Student: The target is a bacterial PemK/MazF family toxin from a type II toxin-antitoxin system.

Target sequence: MSDIPVRRGQIWYADLPDEEIGSVQSGRRPVLVTQSDRLNRNSTTVVVAIITSRLKRIDDPAHVVLPIMKGLPMQSMVEAEQRKTISKSQLLDYRCTLDNKTMARVTRALRRCEMDSDGPNYRIRRKRGNKAQVPIRRRSSK

Starting minibinder: MSLSDEDLEHLYEGSAKIIRAFAVSNNKETLKQLARQYMEYAKDPNLSPKFRAHALRIYELVLEVLKEVEEEEKEKEKKQ

Predicted starting complex, target first:
Amino acid sequence: MSDIPVRRGQIWYADLPDEEIGSVQSGRRPVLVTQSDRLNRNSTTVVVAIITSRLKRIDDPAHVVLPIMKGLPMQSMVEAEQRKTISKSQLLDYRCTLDNKTMARVTRALRRCEMDSDGPNYRIRRKRGNKAQVPIRRRSSK
Amino acid sequence: MSLSDEDLEHLYEGSAKIIRAFAVSNNKETLKQLARQYMEYAKDPNLSPKFRAHALRIYELVLEVLKEVEEEEKEKEKKQ
Repeated sequence: MSDIPVRRGQIWYADLPDEEIGSVQSGRRPVLVTQSDRLNRNSTTVVVAIITSRLKRIDDPAHVVLPIMKGLPMQSMVEAEQRKTISKSQLLDYRCTLDNKTMARVTRALRRCEMDSDGPNYRIRRKRGNKAQVPIRRRSSK
Repeated sequence: MSLSDEDLEHLYEGSAKIIRAFAVSNNKETLKQLARQYMEYAKDPNLSPKFRAHALRIYELVLEVLKEVEEEEKEKEKKQ
């Protein structure tokens, strides 16, 4: 049925179960494919993030406001913290693909969902020499 | 994380392109829905001032293209 290969960055309408989420009247919801393309090629399942038309807490680091797109003509937001593993057979209709800049924002939101911690530093270290590094600070020897 | 000025400009540019495409295709119902949605965002005190300004900017563009679509329809009716 679907002639379009599933790829990271695509938005699809998906058939999601109406469990505790409380989705009224609709099993079809827009979702964003966040899974790597290696896994997309090699798995019968796919990881997706929920897309909503409600703009709650748009400043949350896990939320990404989207531009209007032809396949998604309503103001929408990705909730990167709302991820699900679903079967590829639940992907019904391809709608559109995010541009690189918008998908980069999603990637940063996904990192914030998984990598920020208040305790020990579990983060992947950045390469030294990044031009965005701050200048040498003066003082303090605490 | 708040949207930077660059992020908001990118959102506007992408959205404006699609809004103009809806006008070219005479998709008035979608344009009217967008106008209602962005009017509500522009007035929503739970959204940041920057995003409310962005929403107003989108709203004004949608109204402009709707007016153009309606004027073109009136011109065609006069030529019948």

All structures, and all verdicts on whether binding rises, falls or holds, are computed rather than measured.

What does the binder replacement S15->M do in helix 1?

Tutor: Predicted binding is sharply reduced. S15 rests against target I68 and hydrogen-bonds to its backbone. Methionine's side chain cannot donate that bond, and no reliable complex emerges.

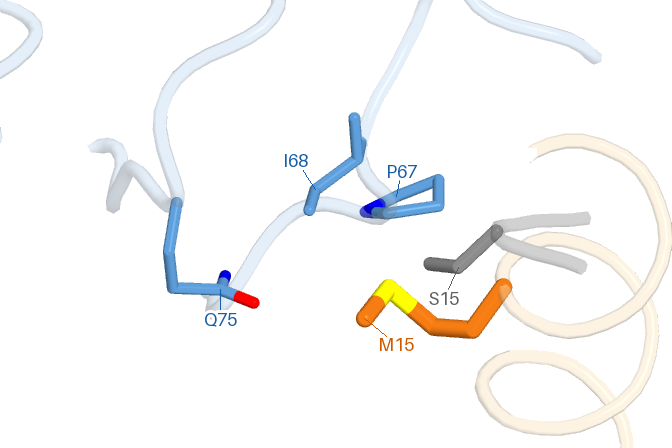
S15->M near target P67, I68 and Q75, with the old side chain gray, the new one orange and target residues blue. Dashes in these pictures mark polar contacts in a single prediction; the text follows the consensus of the predictions, so the two can differ.

Student: And S15->Q?

Tutor: It also ranks far worse, with no convincing placement. Glutamine can donate hydrogen bonds, but may be too long to fit beside target I68.

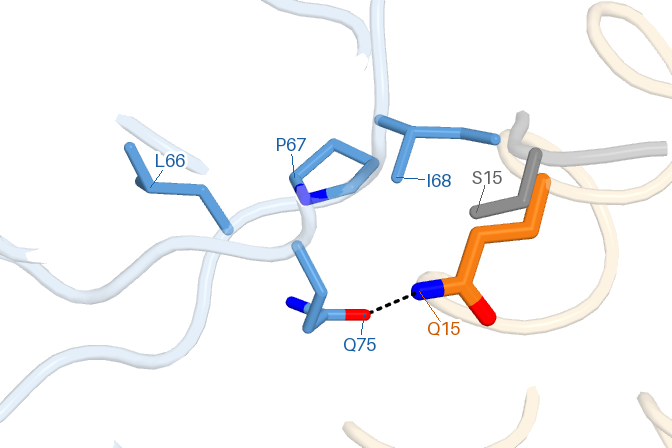
S15->Q near target L66, P67, I68 and Q75.

Student: What about L34->M in helix 2?

Tutor: This candidate outperforms the start in silico and becomes the parent, the design that subsequent replacements build on. Both side chains touch target I68, though flexible methionine may fit more comfortably. Elsewhere, binder M1 gains a backbone hydrogen bond with target D60.

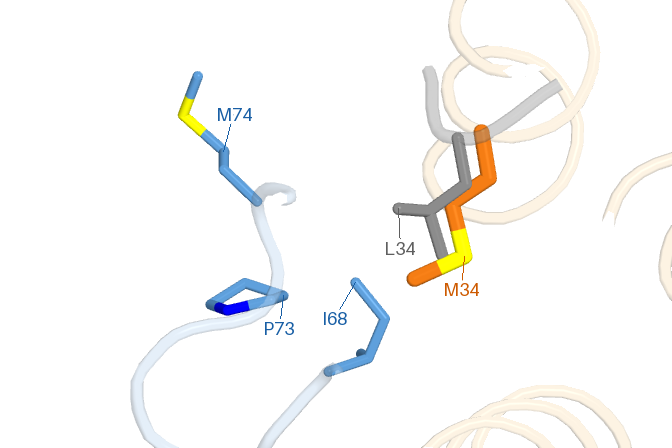
L34->M beside target I68, P73 and M74.

Student: How does F51->H in helix 3 fare?

Tutor: It is computed to be very unfavorable. F51 covers a hydrophobic patch of target L55, I58 and V65. Smaller, more polar histidine probably suits that surface poorly, and the docking becomes uncertain.

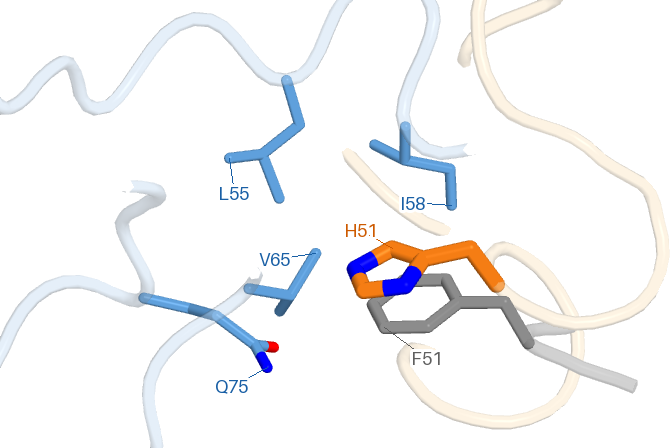
F51->H near target L55, I58, V65 and Q75.

Student: Suppose S15->A comes with F22->V, both in helix 1?

Tutor: The pair ranks worse. Alanine still touches target I68 but loses the hydrogen bond, while valine gives up the ring's steady contact with target P73. Either loss could be responsible.

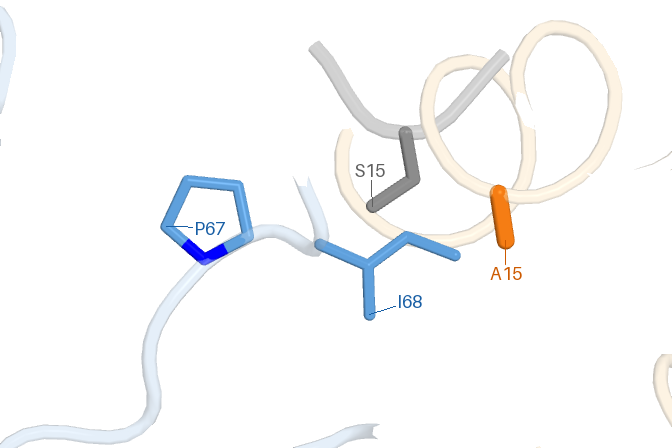
S15->A beside target P67 and I68.

Student: What of M1->F at the N-terminus, with S15->F?

Tutor: This candidate underperforms badly in silico. Binder residue 1 keeps touching target P61 but loses its backbone hydrogen bonds with target D59 and D60. F15 meets target I68 without serine's hydrogen bond, and binder I18 leaves target K70. Neither replacement can be blamed alone.

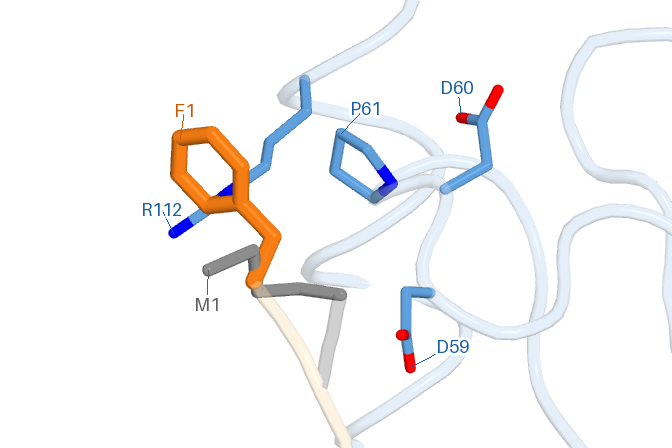
M1->F near target D59, D60 and P61.

Student: And Y41->D in helix 2, with F51->L?

Tutor: Predicted binding is greatly reduced, and the binder cannot be placed reliably. In the parent, both rings lie against target L55, and Y41 also meets target Q75. Shrinking both and introducing a charge plausibly undermines that packing.

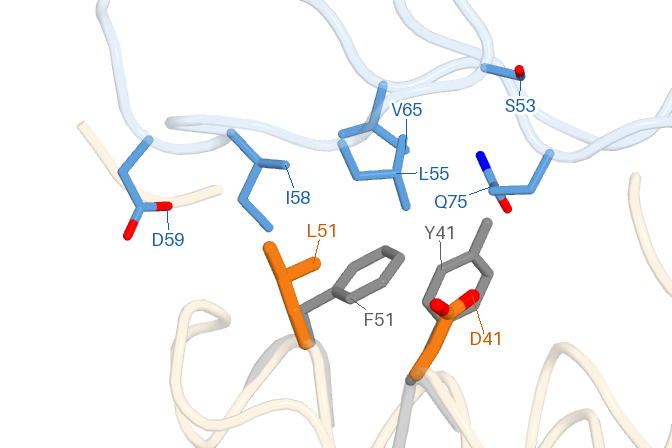
F51->L and Y41->D, laid onto the parent's pose, near target L55, I58, V65 and Q75.

Student: How about Q37->S in helix 2, with F51->W?

Tutor: It ranks far worse. Serine loses only a glancing contact with target Q75. Tryptophan keeps the hydrophobic patch and reaches target Q75, yet binder M1 loses its bond to target D60. The larger ring may shift the binder, although its effect is not isolated.

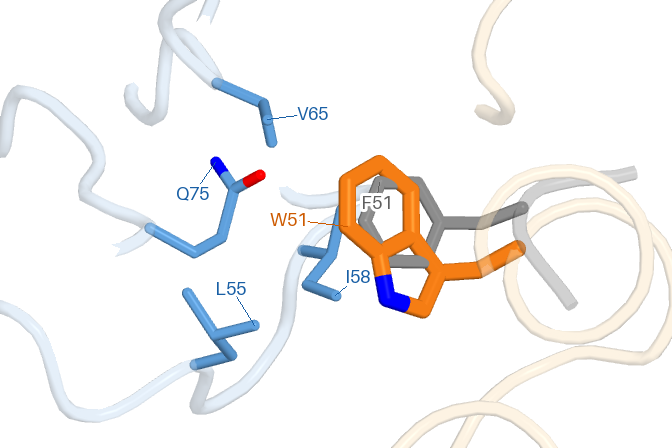
F51->W beside target L55, I58, V65 and Q75.

Student: What happens with E6->Q in helix 1?

Tutor: Predicted binding is reduced. E6 forms a salt bridge with target K101, whereas glutamine, similar in size but neutral, finds no lasting partner. That suggests the charge itself contributes.

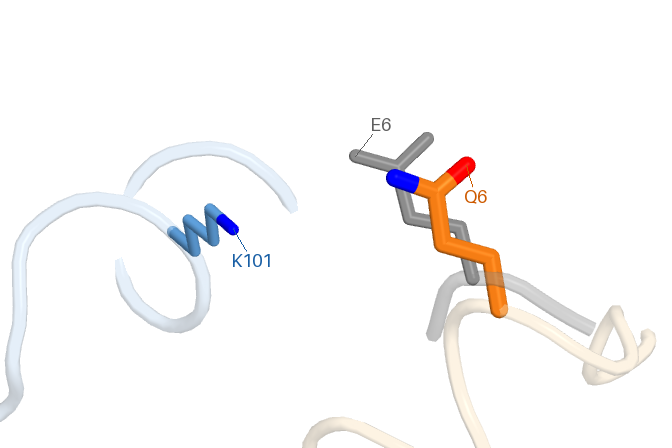
E6->Q near target K101.

Student: And L47->W, in the loop before helix 3, with F51->Y?

Tutor: Together they are computed to be highly unfavorable, leaving no trustworthy arrangement. Binder L47 and F51 both lean on target I58, so enlarging both may crowd that spot.

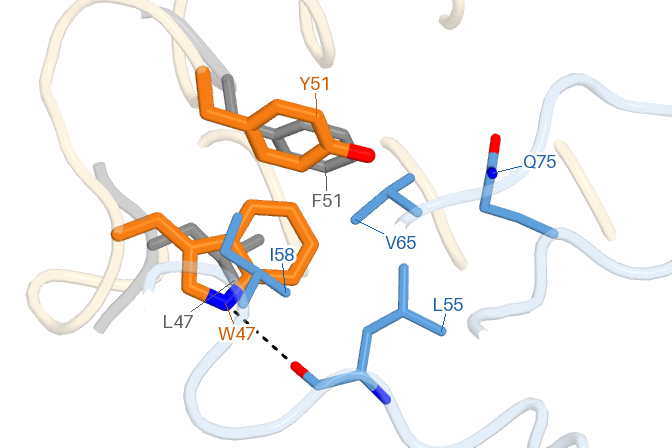
F51->Y and L47->W near target L55, I58 and V65.

Student: What about L11->N in helix 1, with Y38->R in helix 2?

Tutor: The candidate ranks far worse, and it docks differently. L11 sits on target V65, L66 and P67; asparagine instead touches target M74 and bonds to the backbone of target S53 and Q75. R38 retains tyrosine's contact with target I68 and hydrogen bond to target Q75. Losing leucine's hydrophobic anchor may explain the move.

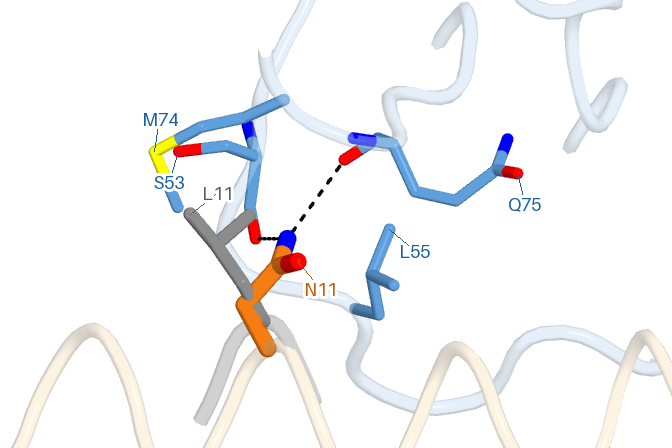
L11->N near target S53, M74 and Q75, with the old binder laid onto the new pose.

Student: How does L3->M, in the N-terminal loop, do with F51->Y?

Tutor: It underperforms heavily in silico. Methionine keeps leucine's contact with target V65. Tyrosine gains a hydrogen bond to target Q75 but leaves target V65, and binder M1 loses its bond to target D60 and contact with target P61. The new bond apparently does not compensate.

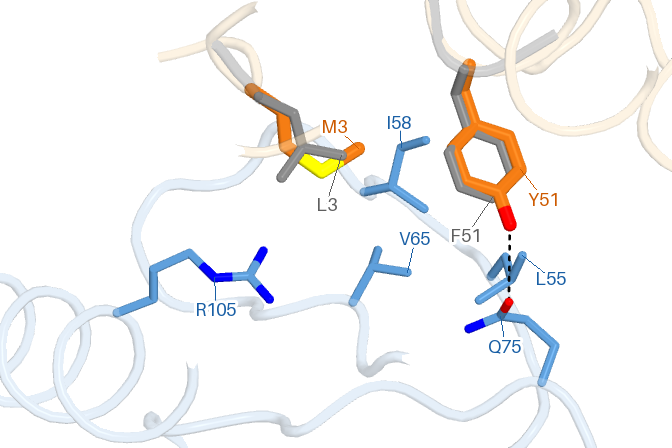
F51->Y and L3->M near target L55, I58, V65 and Q75.

Student: And L3->F alone?

Tutor: Predicted binding is much reduced. The ring touches target I58 as well as V65, and binder Y41 gains a hydrogen bond to the backbone of target S53. However, binder M1 again loses those interactions with target D60 and P61, so the extra bulk may displace the N-terminus.

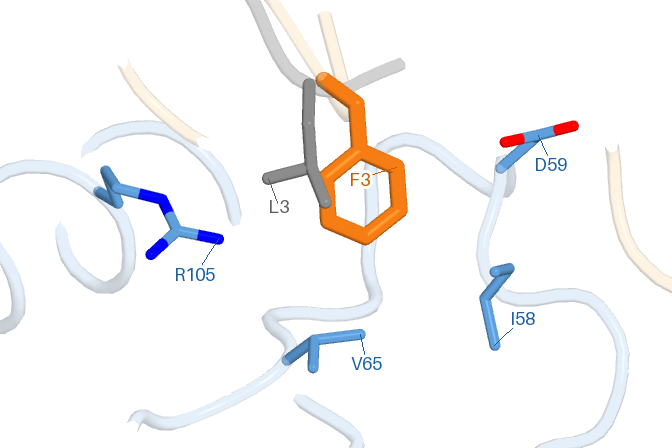
L3->F near target I58, D59 and V65.

Student: What of L3->I with the loop replacement S48->D?

Tutor: They rank far worse. Binder residue 3 shifts from target V65 to I58, and binder M1 leaves target P61. Where S48 only grazes target I58 and D59, aspartate puts a negative charge near that D59, probably causing repulsion.

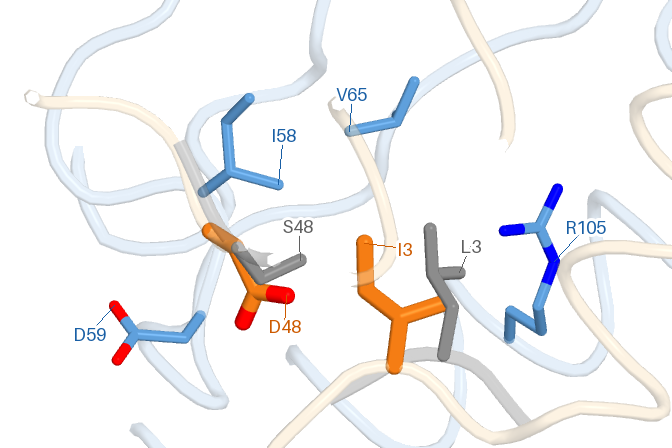
S48->D and L3->I near target I58, D59 and V65.

Student: How about L11->K?

Tutor: It is computed to be strongly unfavorable. The binder relocates, with lysine touching target S89 and L92 and bonding to the backbone of target S89 and L91. Like asparagine, it seems ill suited to leucine's nonpolar site.

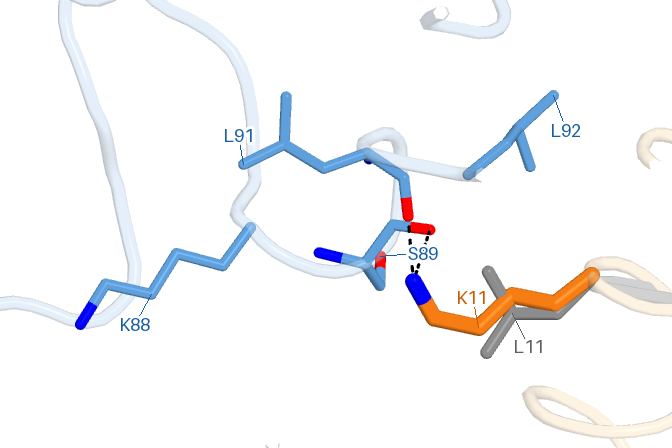
L11->K near target S89, L91 and L92, with the old binder laid onto the new pose.

Student: And I18->T in helix 1, with L47->F?

Tutor: Predicted binding is improved, and both join L34->M in the parent. Threonine gives up target K70 but stays against target I68 and M69, adding a hydrogen bond to the I68 backbone. F47 keeps target I58 and reaches target L55, which binder F51 relinquishes. Either replacement, or both, could supply the gain.

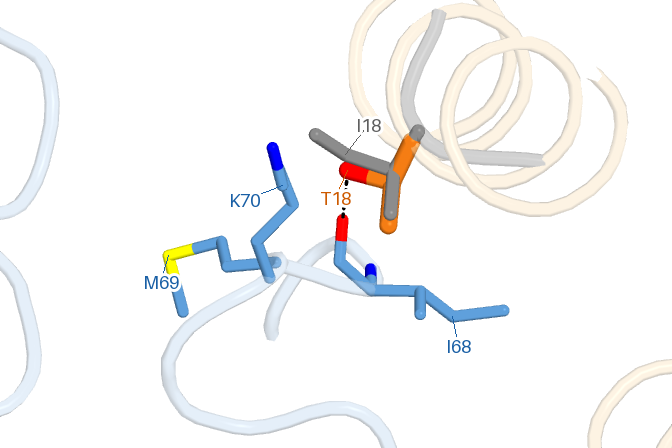
I18->T beside target I68, M69 and K70.

Student: What does M1->Q do?

Tutor: Predicted binding is essentially unchanged, so the parent keeps M1. Methionine makes backbone bonds with target D59 and D60 and touches target P61 and R108, while glutamine merely brushes that loop. Binder L3 gains contact with target V65, and binder M34 loses target P73. The contacts do not readily explain the tie, which cautions against blaming earlier setbacks on M1 alone.

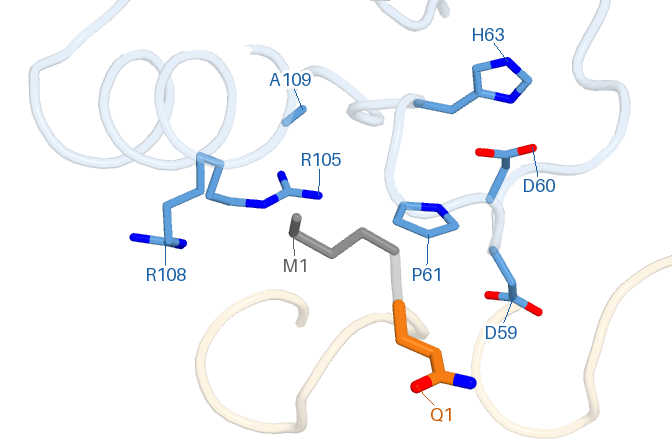
M1->Q near target D59, D60, P61 and R108.

Student: And G14->M with S15->N, in helix 1?

Tutor: This candidate ranks better and becomes the parent. Glycine hardly reaches target P67 and I68, whereas methionine settles against target P67 and D99, perhaps filling a gap. Asparagine preserves serine's contact and hydrogen bond with target I68, and binder L3 picks up target V65. Their separate contributions are unknown.

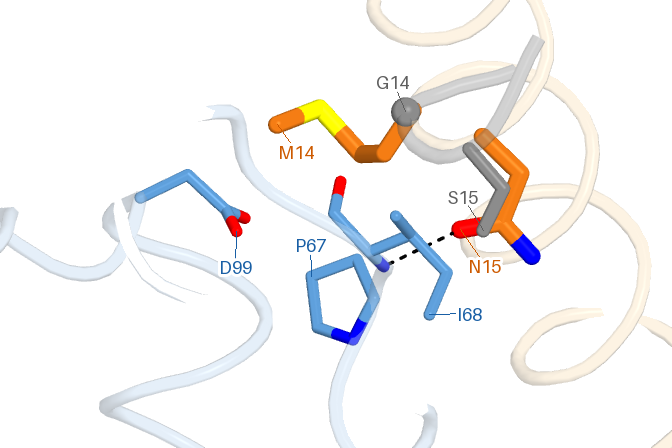
S15->N and G14->M beside target P67, I68 and D99.

Student: What about L3->A with L11->Y?

Tutor: It underperforms severely in silico, with no dependable docking. Both leucines touch target V65; alanine may be too short to reach it and tyrosine too bulky to fit.

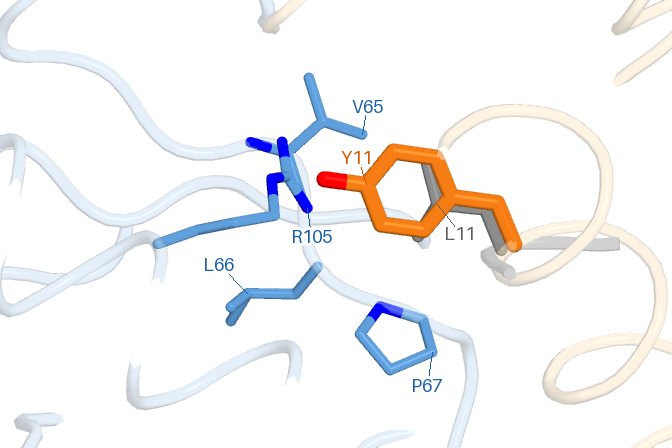
L11->Y, laid onto the parent's pose, near target V65, L66 and P67.

Student: Which design is best overall?

Tutor: The one carrying G14->M, S15->N, I18->T, L34->M and L47->F. It ranks far better than the start, and its interface is confidently predicted.

Its sequence: MSLSDEDLEHLYEMNAKTIRAFAVSNNKETLKQMARQYMEYAKDPNFSPKFRAHALRIYELVLEVLKEVEEEEKEKEKKQ

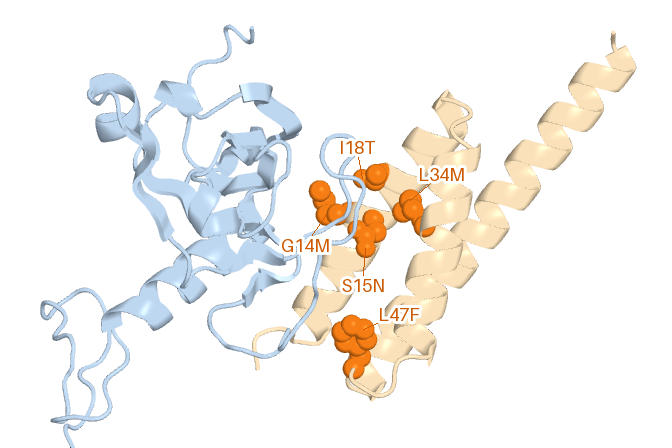
The final complex, with the target pale blue, the binder pale orange and side chains that differ from the start as orange spheres.

Student: So what does this target want from a binder?

Tutor: The predictions favor short hydrogen-bonding side chains facing the backbone of target I68: serine or asparagine at binder position 15 and, less certainly, threonine at 18. Around them, binder M34 and Y38 cover I68, Y38 bonds to target Q75, and binder M14 meets target P67.

They also favor well-fitted hydrophobic residues over target L55, I58 and V65: leucine at binder positions 3 and 11, tyrosine at 41, and phenylalanine at 47 and 51, though some were only changed in pairs. Acidic residues appear to suit the target's basic helix. Binder E6 ranks above glutamine, although the final model's salt bridge joins binder D7 to target R105.

The predictions argue against long side chains at binder position 15, polar or charged ones at 11, extra bulk at 3, replacing F51, and probably a negative charge at 48 beside target D59.